# Designing a minibinder against a Lachnospiraceae histidine kinase

The target is a histidine kinase from Lachnospiraceae, possibly just one domain of it.

Target sequence: MTQWKRLNSESSDYVIKNYDLDLIIKQAIHKYAPQFIHRKIRLYYPPVSIQVLTDEKWLLFIIEQVLSNSIKYTRQGSVTISVTPDKVLKIKDTGIGIAPEDVPRIFEKGFTGYNGRADKKSTGLGLYLCKQAAERLSHKISAESAPNTGTTISIDLHTDESIAN

Starting binder sequence: MTYEVVARDGDRYHLRDEDGEVHWYDAYVTIREPDGTELIFADYDGDTPAALIVDRDDRAVSVPL

Co-folded model of the target and the binder:
Amino acid sequence: MTQWKRLNSESSDYVIKNYDLDLIIKQAIHKYAPQFIHRKIRLYYPPVSIQVLTDEKWLLFIIEQVLSNSIKYTRQGSVTISVTPDKVLKIKDTGIGIAPEDVPRIFEKGFTGYNGRADKKSTGLGLYLCKQAAERLSHKISAESAPNTGTTISIDLHTDESIAN
Amino acid sequence: MTYEVVARDGDRYHLRDEDGEVHWYDAYVTIREPDGTELIFADYDGDTPAALIVDRDDRAVSVPL
């Protein structure tokens, strides 16, 4: 029995309900805390008390992939996780940033850009899978970045009220 | 190991051990729980990863990573 058969069975079953966003964020932070220490990168997260309509497993996956990228492309500095009152999750790093021509393409399947080439050619699949997962959850994912300034990934967790009811 | 937090200087925590010696930890990740407990992922003495659990009364326990 292969692991892909088990994973495919699990991935076809979404559990959409209200989850405590703070707990999901903290799970991701716990997993990546050793990497922040090792890389000497500070993580800042003001805790939130917010419920979001989502799938816990897939939202956790998205947050983890974004944190992994922020750590990878930040040499020294910080990563900040914040949530706006209208439920936009923001993950901002002080890393090397993304060239303006690459920003619209970072969610494309297999896109690696210049940063990926310099860093042992990333497969370009992490952010693509984040985009796929976000779309299935009706979450909008976007990026703002500039070279030598850093990158902010935004995940709009707001649910369209006209559709939900 | 049990400590008392005797100072916070930015991200640096100064902890007194049971023998009265003061050690320092540089925090990189802090997770605050609703009950006021902090889980802190830090460098002990500049090069040894450790976790601190600090309660609301500034009593701390260090756990190796």
């Amino acid at each position: 029995m292969t692991q892909w058969k088990r994973l495919n069975s699990e991935s076809s079953d979404y559990v959409i309900k209200n989850y405590d966003l703070d707990l999901i964020i903290k799970q991701a932070i716990h997993k990546y805390a050793p990497q922040f220490i090792h890389r000497k990168i500070r993580l800042y997260y003001p805790p939130v008390s917010i419920q979001v309509l989502t799938d816990e497993k897939w939202l956790l996956f998205i947050i983890e992939q974004v944190l992994s990228n922020s750590i990878k492309y930040t040499r020294q500095g910080s990563v900040t996780i914040s949530v706006t009152p209208d439920k936009v999750l923001k993950i901002k790093d002080t890393g090397i940033g993304i060239a303006p021509e690459d920003v619209p393409r970072i969610f494309e399947k297999g896109f690696t850009g210049y940063n990926g080439r310099a860093d042992k050619k990333s497969t370009g699949l992490g952010l693509y899978l984040c985009k796929q997962a976000a779309e299935r959850l009706s979450h909008k994912i976007s990026a703002e970045s500039a070279p030598n300034t850093g990158t902010t990934i935004s995940i709009d967790l707001h649910t369209d009220e006209s559709i939900a009811n | 190991m049990t400590y008392e937090v005797v100072a916070r200087d930015g991200d640096r925590y100064h902890l007194r051990d049971e023998d009265g010696e003061v050690h320092w930890y540089d925090a990189y990740v802090t997770i605050r729980e609703p009950d006021g407990t902090e889980l802190i992922f830090a460098d002990y003495d500049g090069d040894t990863p450790a976790a601190l659990i600090v309660d609301r009364d500034d009593r701390a326990v260090s756990v190796p990573l």

Every structure and every effect on binding described here is predicted by computer rather than measured.

## The helix face and the binder's central strands

Q: What happens in trial 1, which changes the starting binder from F to Y at position 41?

A: Predicted affinity increases. On the binder's fourth strand, F41 lies against target helix residues A33 and I37. Tyrosine keeps both contacts, adds packing against target H30 and hydrogen-bonds to it, so the hydroxyl plausibly gives the ring a polar anchor. This design becomes the template, the running best on which further substitutions are made.

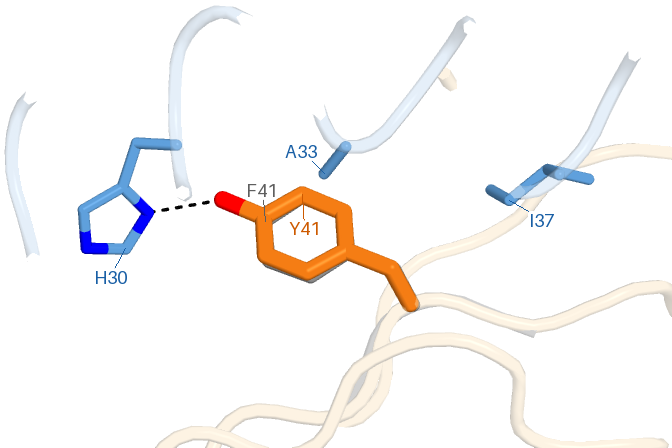
F to Y at position 41 beside target H30, A33 and I37, with the old side chain gray, the new one orange and target residues blue. Only one of the repeated predictions is pictured each time, with dashes for its possible hydrogen bonds; the discussion ignores those that don't recur across predictions.

Q: Trial 2 combines D to Y at position 11, Y to T at 28, L to S at 39 and L to V at 65. How does it fare?

A: Predicted affinity decreases sharply, and the binder cannot be placed reliably. In the template, binder D11 forms a salt bridge with target R42, L39 touches target H30, and Y28 covers target I37, K40, I41 and R42. Shrinking that ring may be costly, but the four effects cannot be separated. The template stays.

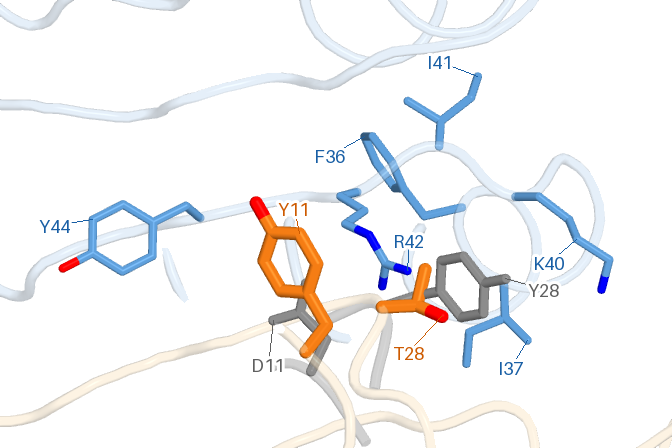
Y to T at position 28 and D to Y at 11, with target residues including I37, K40 and R42.

Q: What about trial 3, with Y to M at position 28, V to N at 29, R to D at 32 and Y to I at 41?

A: There is a large decrease in predicted affinity, with no dependable bound arrangement. Two interface rings disappear, and binder V29, which rests on target A33, F36 and L43, turns polar. Asparagine probably suits that greasy patch poorly, though it is not tested alone. Nothing is kept.

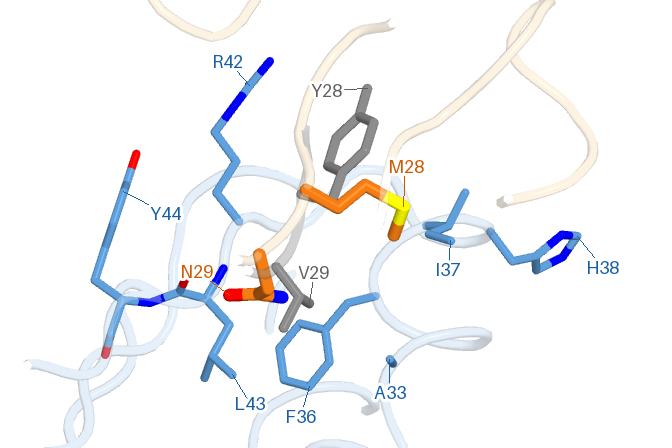
Y to M at position 28 and V to N at 29, overlaid on the earlier pose near target A33, F36, I37 and L43.

Q: Trial 4 makes H to R at position 23, R to T at 32, Y to F at 41 and V to I at 63. What follows?

A: Predicted affinity decreases. Binder F41 still touches target H30 and A33 but cannot make the hydrogen bond, a loss that agrees with trial 1. Position 32 trades a backbone hydrogen bond to target K26 for one to Y45, while binder positions 23 and 63 make no lasting contact. The hydroxyl is a likely part of the explanation, and the template is unchanged.

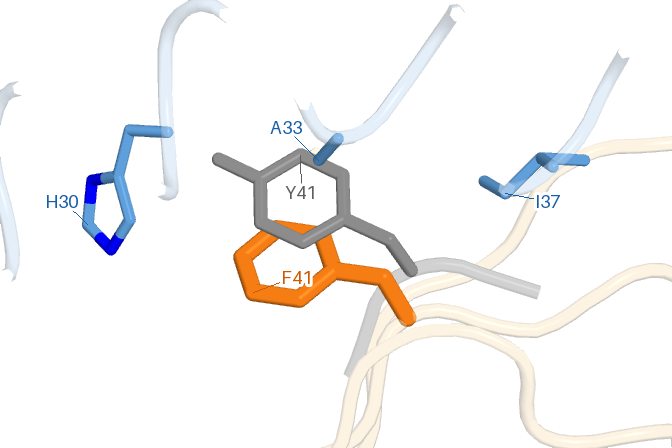
Y to F at position 41, with target H30, A33 and I37.

Q: How does the binder respond in trial 5 to D to G at position 11, I to P at 31 and A to L at 50?

A: Predicted affinity decreases steeply, and no trustworthy complex emerges. Binder I31, on the third strand, normally sits against target K26, I29 and H30. Proline lacks a backbone NH and tends to distort strands, so it is a reasonable suspect, although the other substitutions may contribute. The variant is dropped.

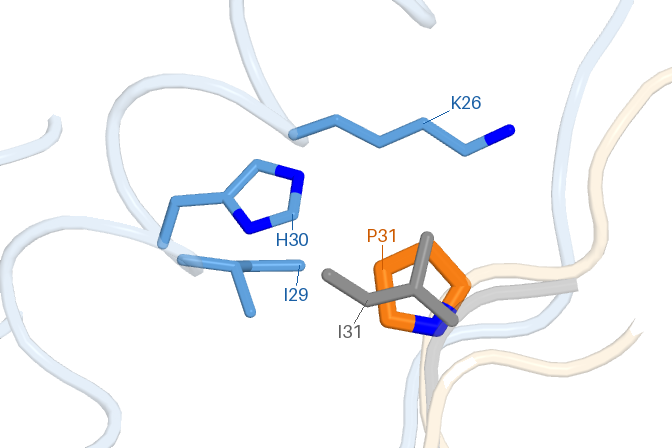
I to P at position 31, placed on the earlier pose beside target K26, I29 and H30.

## Around the target's strand at R42

Q: Trial 6 lengthens one binder side chain, D to E at position 26. Does a single methylene matter?

A: Yes, predicted affinity increases. On the third strand, binder D26 has no stable partner, whereas E26 forms a salt bridge with target R42, presumably thanks to its longer reach. Other contacts shift too: binder I31 gains target Y45 and P47, while binder V29 loses target A33 and F36. E26 joins the template.

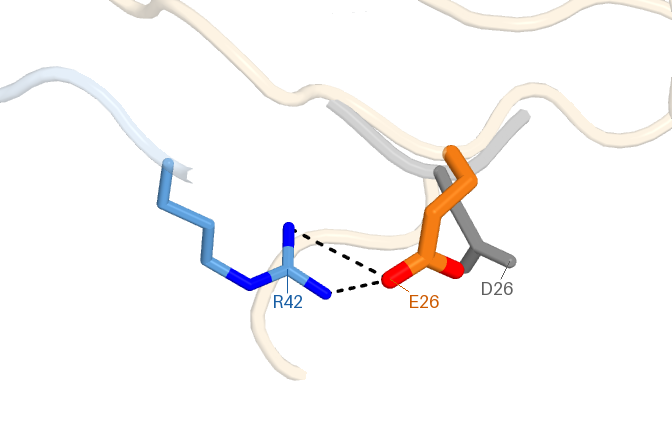
D to E at position 26, with target R42.

Q: What comes of trial 7, with E to D at position 26, V to Y at 29, E to A at 33 and P to I at 64?

A: The decrease in predicted affinity is large, and the binder's placement becomes uncertain. The substitutions shorten the acid that reaches target R42 and remove binder E33's salt bridge with target K26. They also put a bulky ring where binder V29 meets target L43. Any of these could hurt, and the template stands.

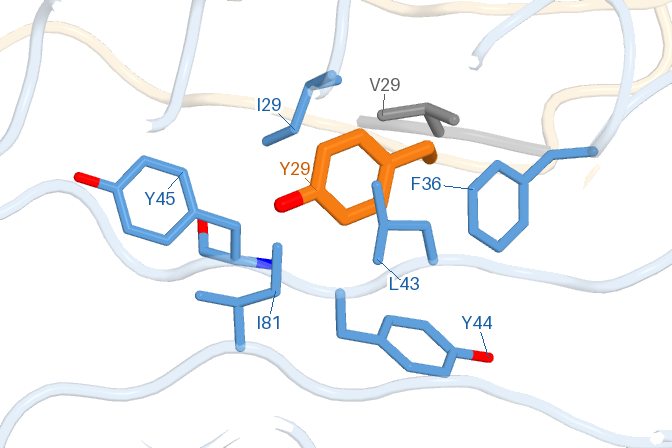
V to Y at position 29, superimposed on the earlier pose near target F36, L43 and Y45.

Q: Trial 8 brings D to P at position 11, H to L at 14, V to I at 54 and D to G at 58. What is the result?

A: Predicted affinity increases. In its loop, binder P11 still leans on target R42 but gives up the aspartate's salt bridge, perhaps affordable because binder E26 supplies one. The other three positions have no steady contact with the target. Elsewhere, binder E33 gains target P47, binder Y41 gains target I29, and the binder backbone at P64 hydrogen-bonds to target H30. No substitution can be credited alone, and all four are carried forward.

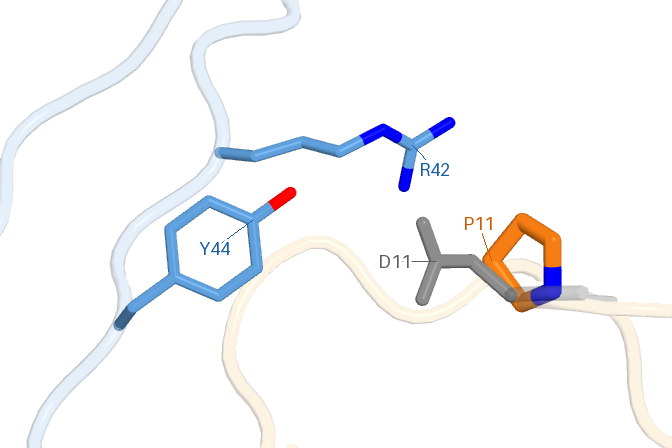
D to P at position 11, with target R42 and Y44.

Q: What does removing a methyl group do in trial 9, A to G at position 27?

A: It brings a large decrease in predicted affinity. The binder backbone here hydrogen-bonds to target R42 with either residue, so the local contact does not explain the result. Flexible glycine may loosen the third strand, which could fit the loss of the more distant Y41 and P64 contacts gained in trial 8. Alanine stays.

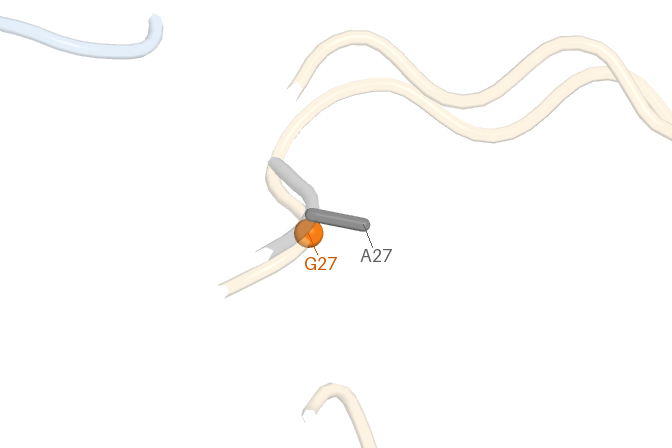
A to G at position 27, with no target residue near enough to be drawn.

Q: In trial 10, what is the effect of P to K at position 11, E to D at 26, R to D at 32 and V to P at 63?

A: Predicted affinity decreases greatly. Binder D26 loses the salt bridge with target R42, as trial 6 would suggest, and binder K11 puts a positive side chain against that arginine. Binder D32 only grazes the target, and P63 loses a faint contact with target H30. Poorer charge pairing is a plausible cause, though not an isolated one. The template is retained.

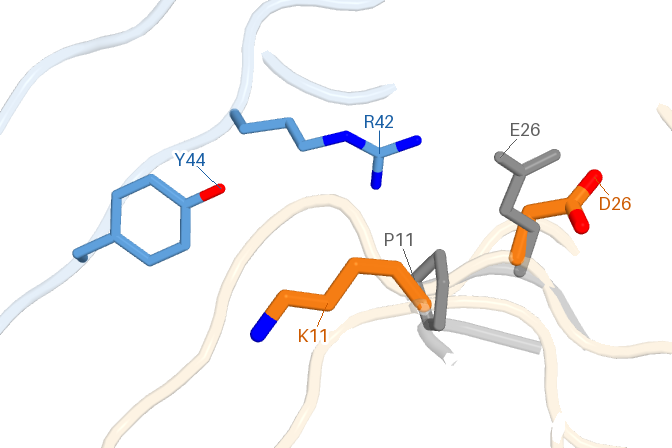
P to K at position 11 and E to D at 26, with target R42 and Y44.

## The target's lysines and the neighboring hydrophobic surface

Q: Trial 11 reverses a charge on the binder's fourth strand, D to K at position 43. Which way does the prediction move?

A: Predicted affinity decreases. Both side chains touch target I37, but the lysine also brings its positive charge close to target K40. Repulsion is the likely cost in this variant, which is set aside.

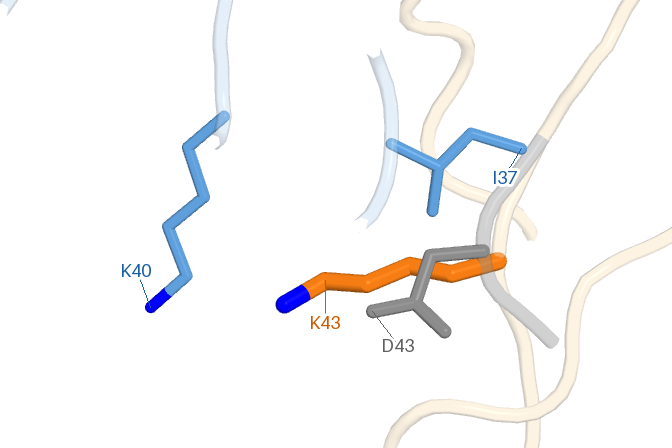
D to K at position 43, with target I37 and K40.

Q: And trial 12, with I to V at position 31, E to D at 33, Y to L at 41 and L to R at 65?

A: Predicted affinity decreases heavily, leaving no credible model of the complex. Binder positions 31 and 33 get shorter, position 41 loses its ring and hydroxyl, and a charge replaces the leucine resting on target P34. Several contacts probably weaken together, so none of this enters the template.

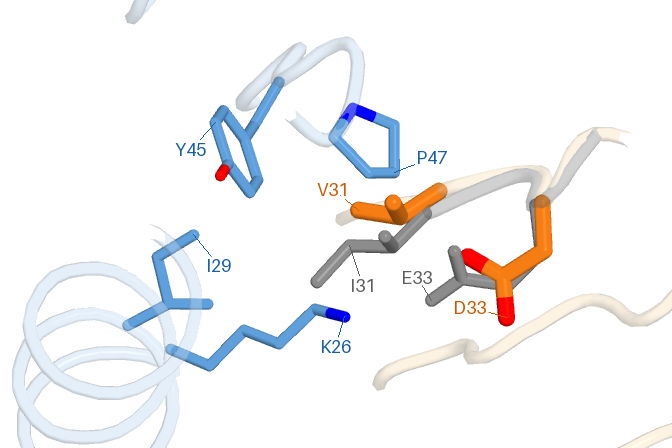
I to V at position 31 and E to D at 33, laid over the earlier pose with target K26, I29, Y45 and P47.

Q: What happens with only E to K at position 33, in trial 13?

A: A large decrease in predicted affinity follows. Binder E33 forms a salt bridge with target K26 and touches target P47, although it also sits near the like-charged target D22. Lysine holds no lasting contact at all. Pairing with K26 appears to matter more than avoiding D22, and glutamate remains.

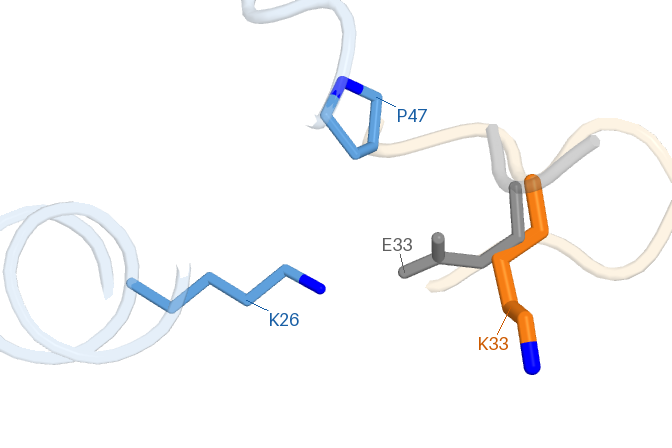
E to K at position 33, with target K26 and P47.

Q: Trial 14 exchanges one hydrophobic residue for another, I to M at position 31. How does it compare?

A: Predicted affinity decreases sharply. Methionine touches the same target residues, K26, I29, Y45 and P47, and the only contact lost is between binder Y41 and target I29. That hardly accounts for so large an effect. Isoleucine's branched, less flexible shape may fit the patch and support the strand better. The template keeps I31.

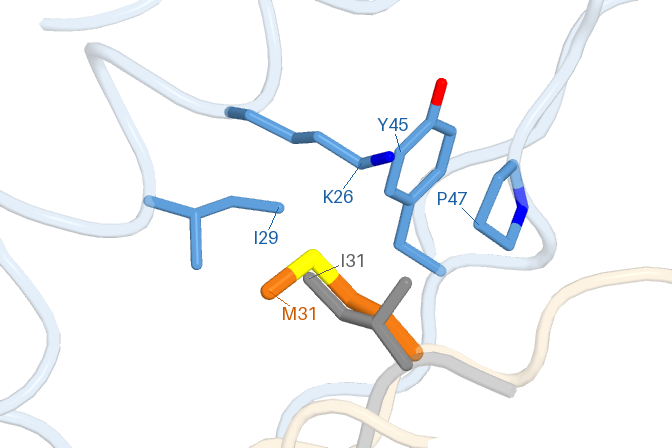
I to M at position 31, among target K26, I29, Y45 and P47.

Q: What does trial 15 give, with D to K at position 43, D to G at 47 and V to I at 63?

A: Predicted affinity increases. Binder K43 rests on target I37, this time without the close approach to target K40. Binder I63 packs against target H30, which valine only brushed. Binder G47 makes no contact, but nearby P49 gains target I37. Since K43 alone is unfavorable, the benefit presumably comes from the other two substitutions or from the combination. All three enter the template.

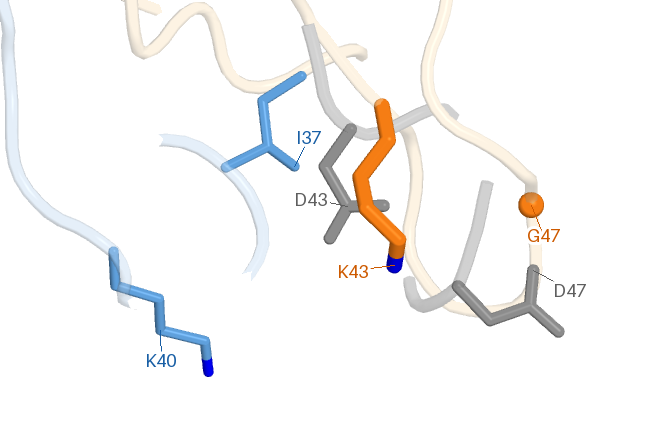
D to K at position 43 and D to G at 47, with target I37 and K40.

Q: Trial 16 introduces a charge, I to R at position 31. What is the outcome?

A: Predicted affinity decreases by a wide margin. Binder R31 makes a salt bridge with target D22, but it sits near the positive target K26 and gives up packing on target I29 and Y45. The new bridge apparently cannot make up for the lost hydrophobic fit and the repulsion. Isoleucine is kept.

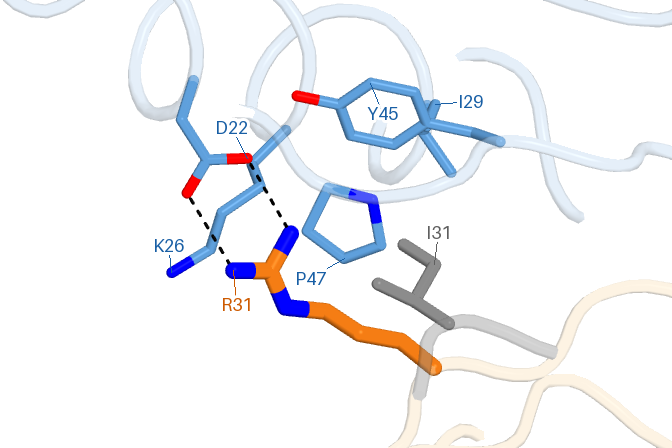
I to R at position 31, with target D22, K26, I29, Y45 and P47.

Q: What does trial 17 show, with Y to V at position 41?

A: Predicted affinity decreases greatly, and the binder has no reliable placement. Binder Y41 spans target I29, H30 and A33 and hydrogen-bonds to H30. Valine has no hydroxyl and is probably too short to cover that surface. Tyrosine stays.

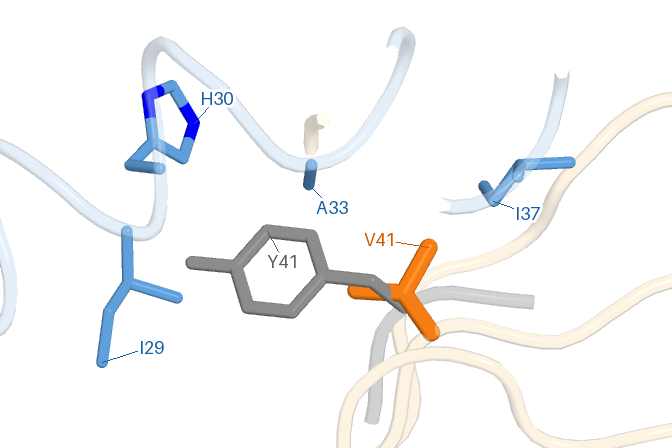
Y to V at position 41, set on the earlier pose with target I29, H30, A33 and I37.

## The whole interface

The best design is the template from trial 15, with a confidently modelled interface and a large increase in predicted affinity over the start. It carries the substitutions of trials 1, 6, 8 and 15.

Final binder sequence: MTYEVVARDGPRYLLRDEDGEVHWYEAYVTIREPDGTELIYAKYDGGTPAALIIDRDGRAVSIPL

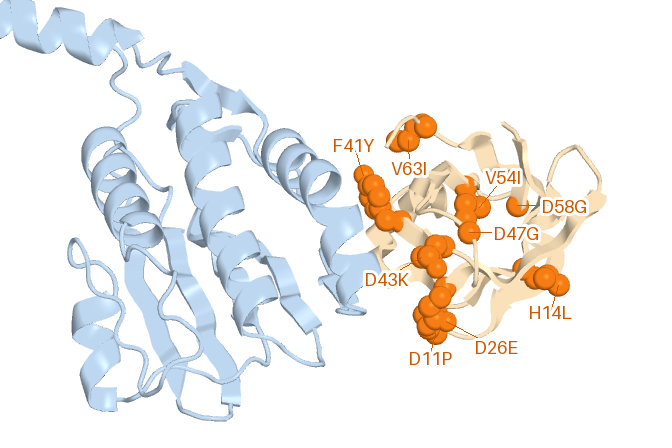
The final complex, with the target pale blue, the binder pale orange and side chains that differ from the start as orange spheres.

The predictions favor a binder whose strands cover the target's helix face and pair with its strand at L43. Binder position 41 wants tyrosine, for packing and a hydrogen bond to target H30. Position 31 wants isoleucine against target K26, I29, Y45 and P47. On either side, glutamates at binder positions 26 and 33 pair with target R42 and K26.

Binder Y28 supplies the backbone pairing with target L43 and covers target I37 and K40, while binder V29 packs on L43. The binder's tail, I63 to L65, rests on target H30 and P34. These residues look worth keeping, though none is tested alone.

The predictions argue against glycine at binder position 27, a shorter acid at 26, lysine at 33, methionine or arginine at 31, and loss of the ring or hydroxyl at 41. Lysine at 43 is disfavored alone and appears acceptable in a combination where it stays clear of target K40.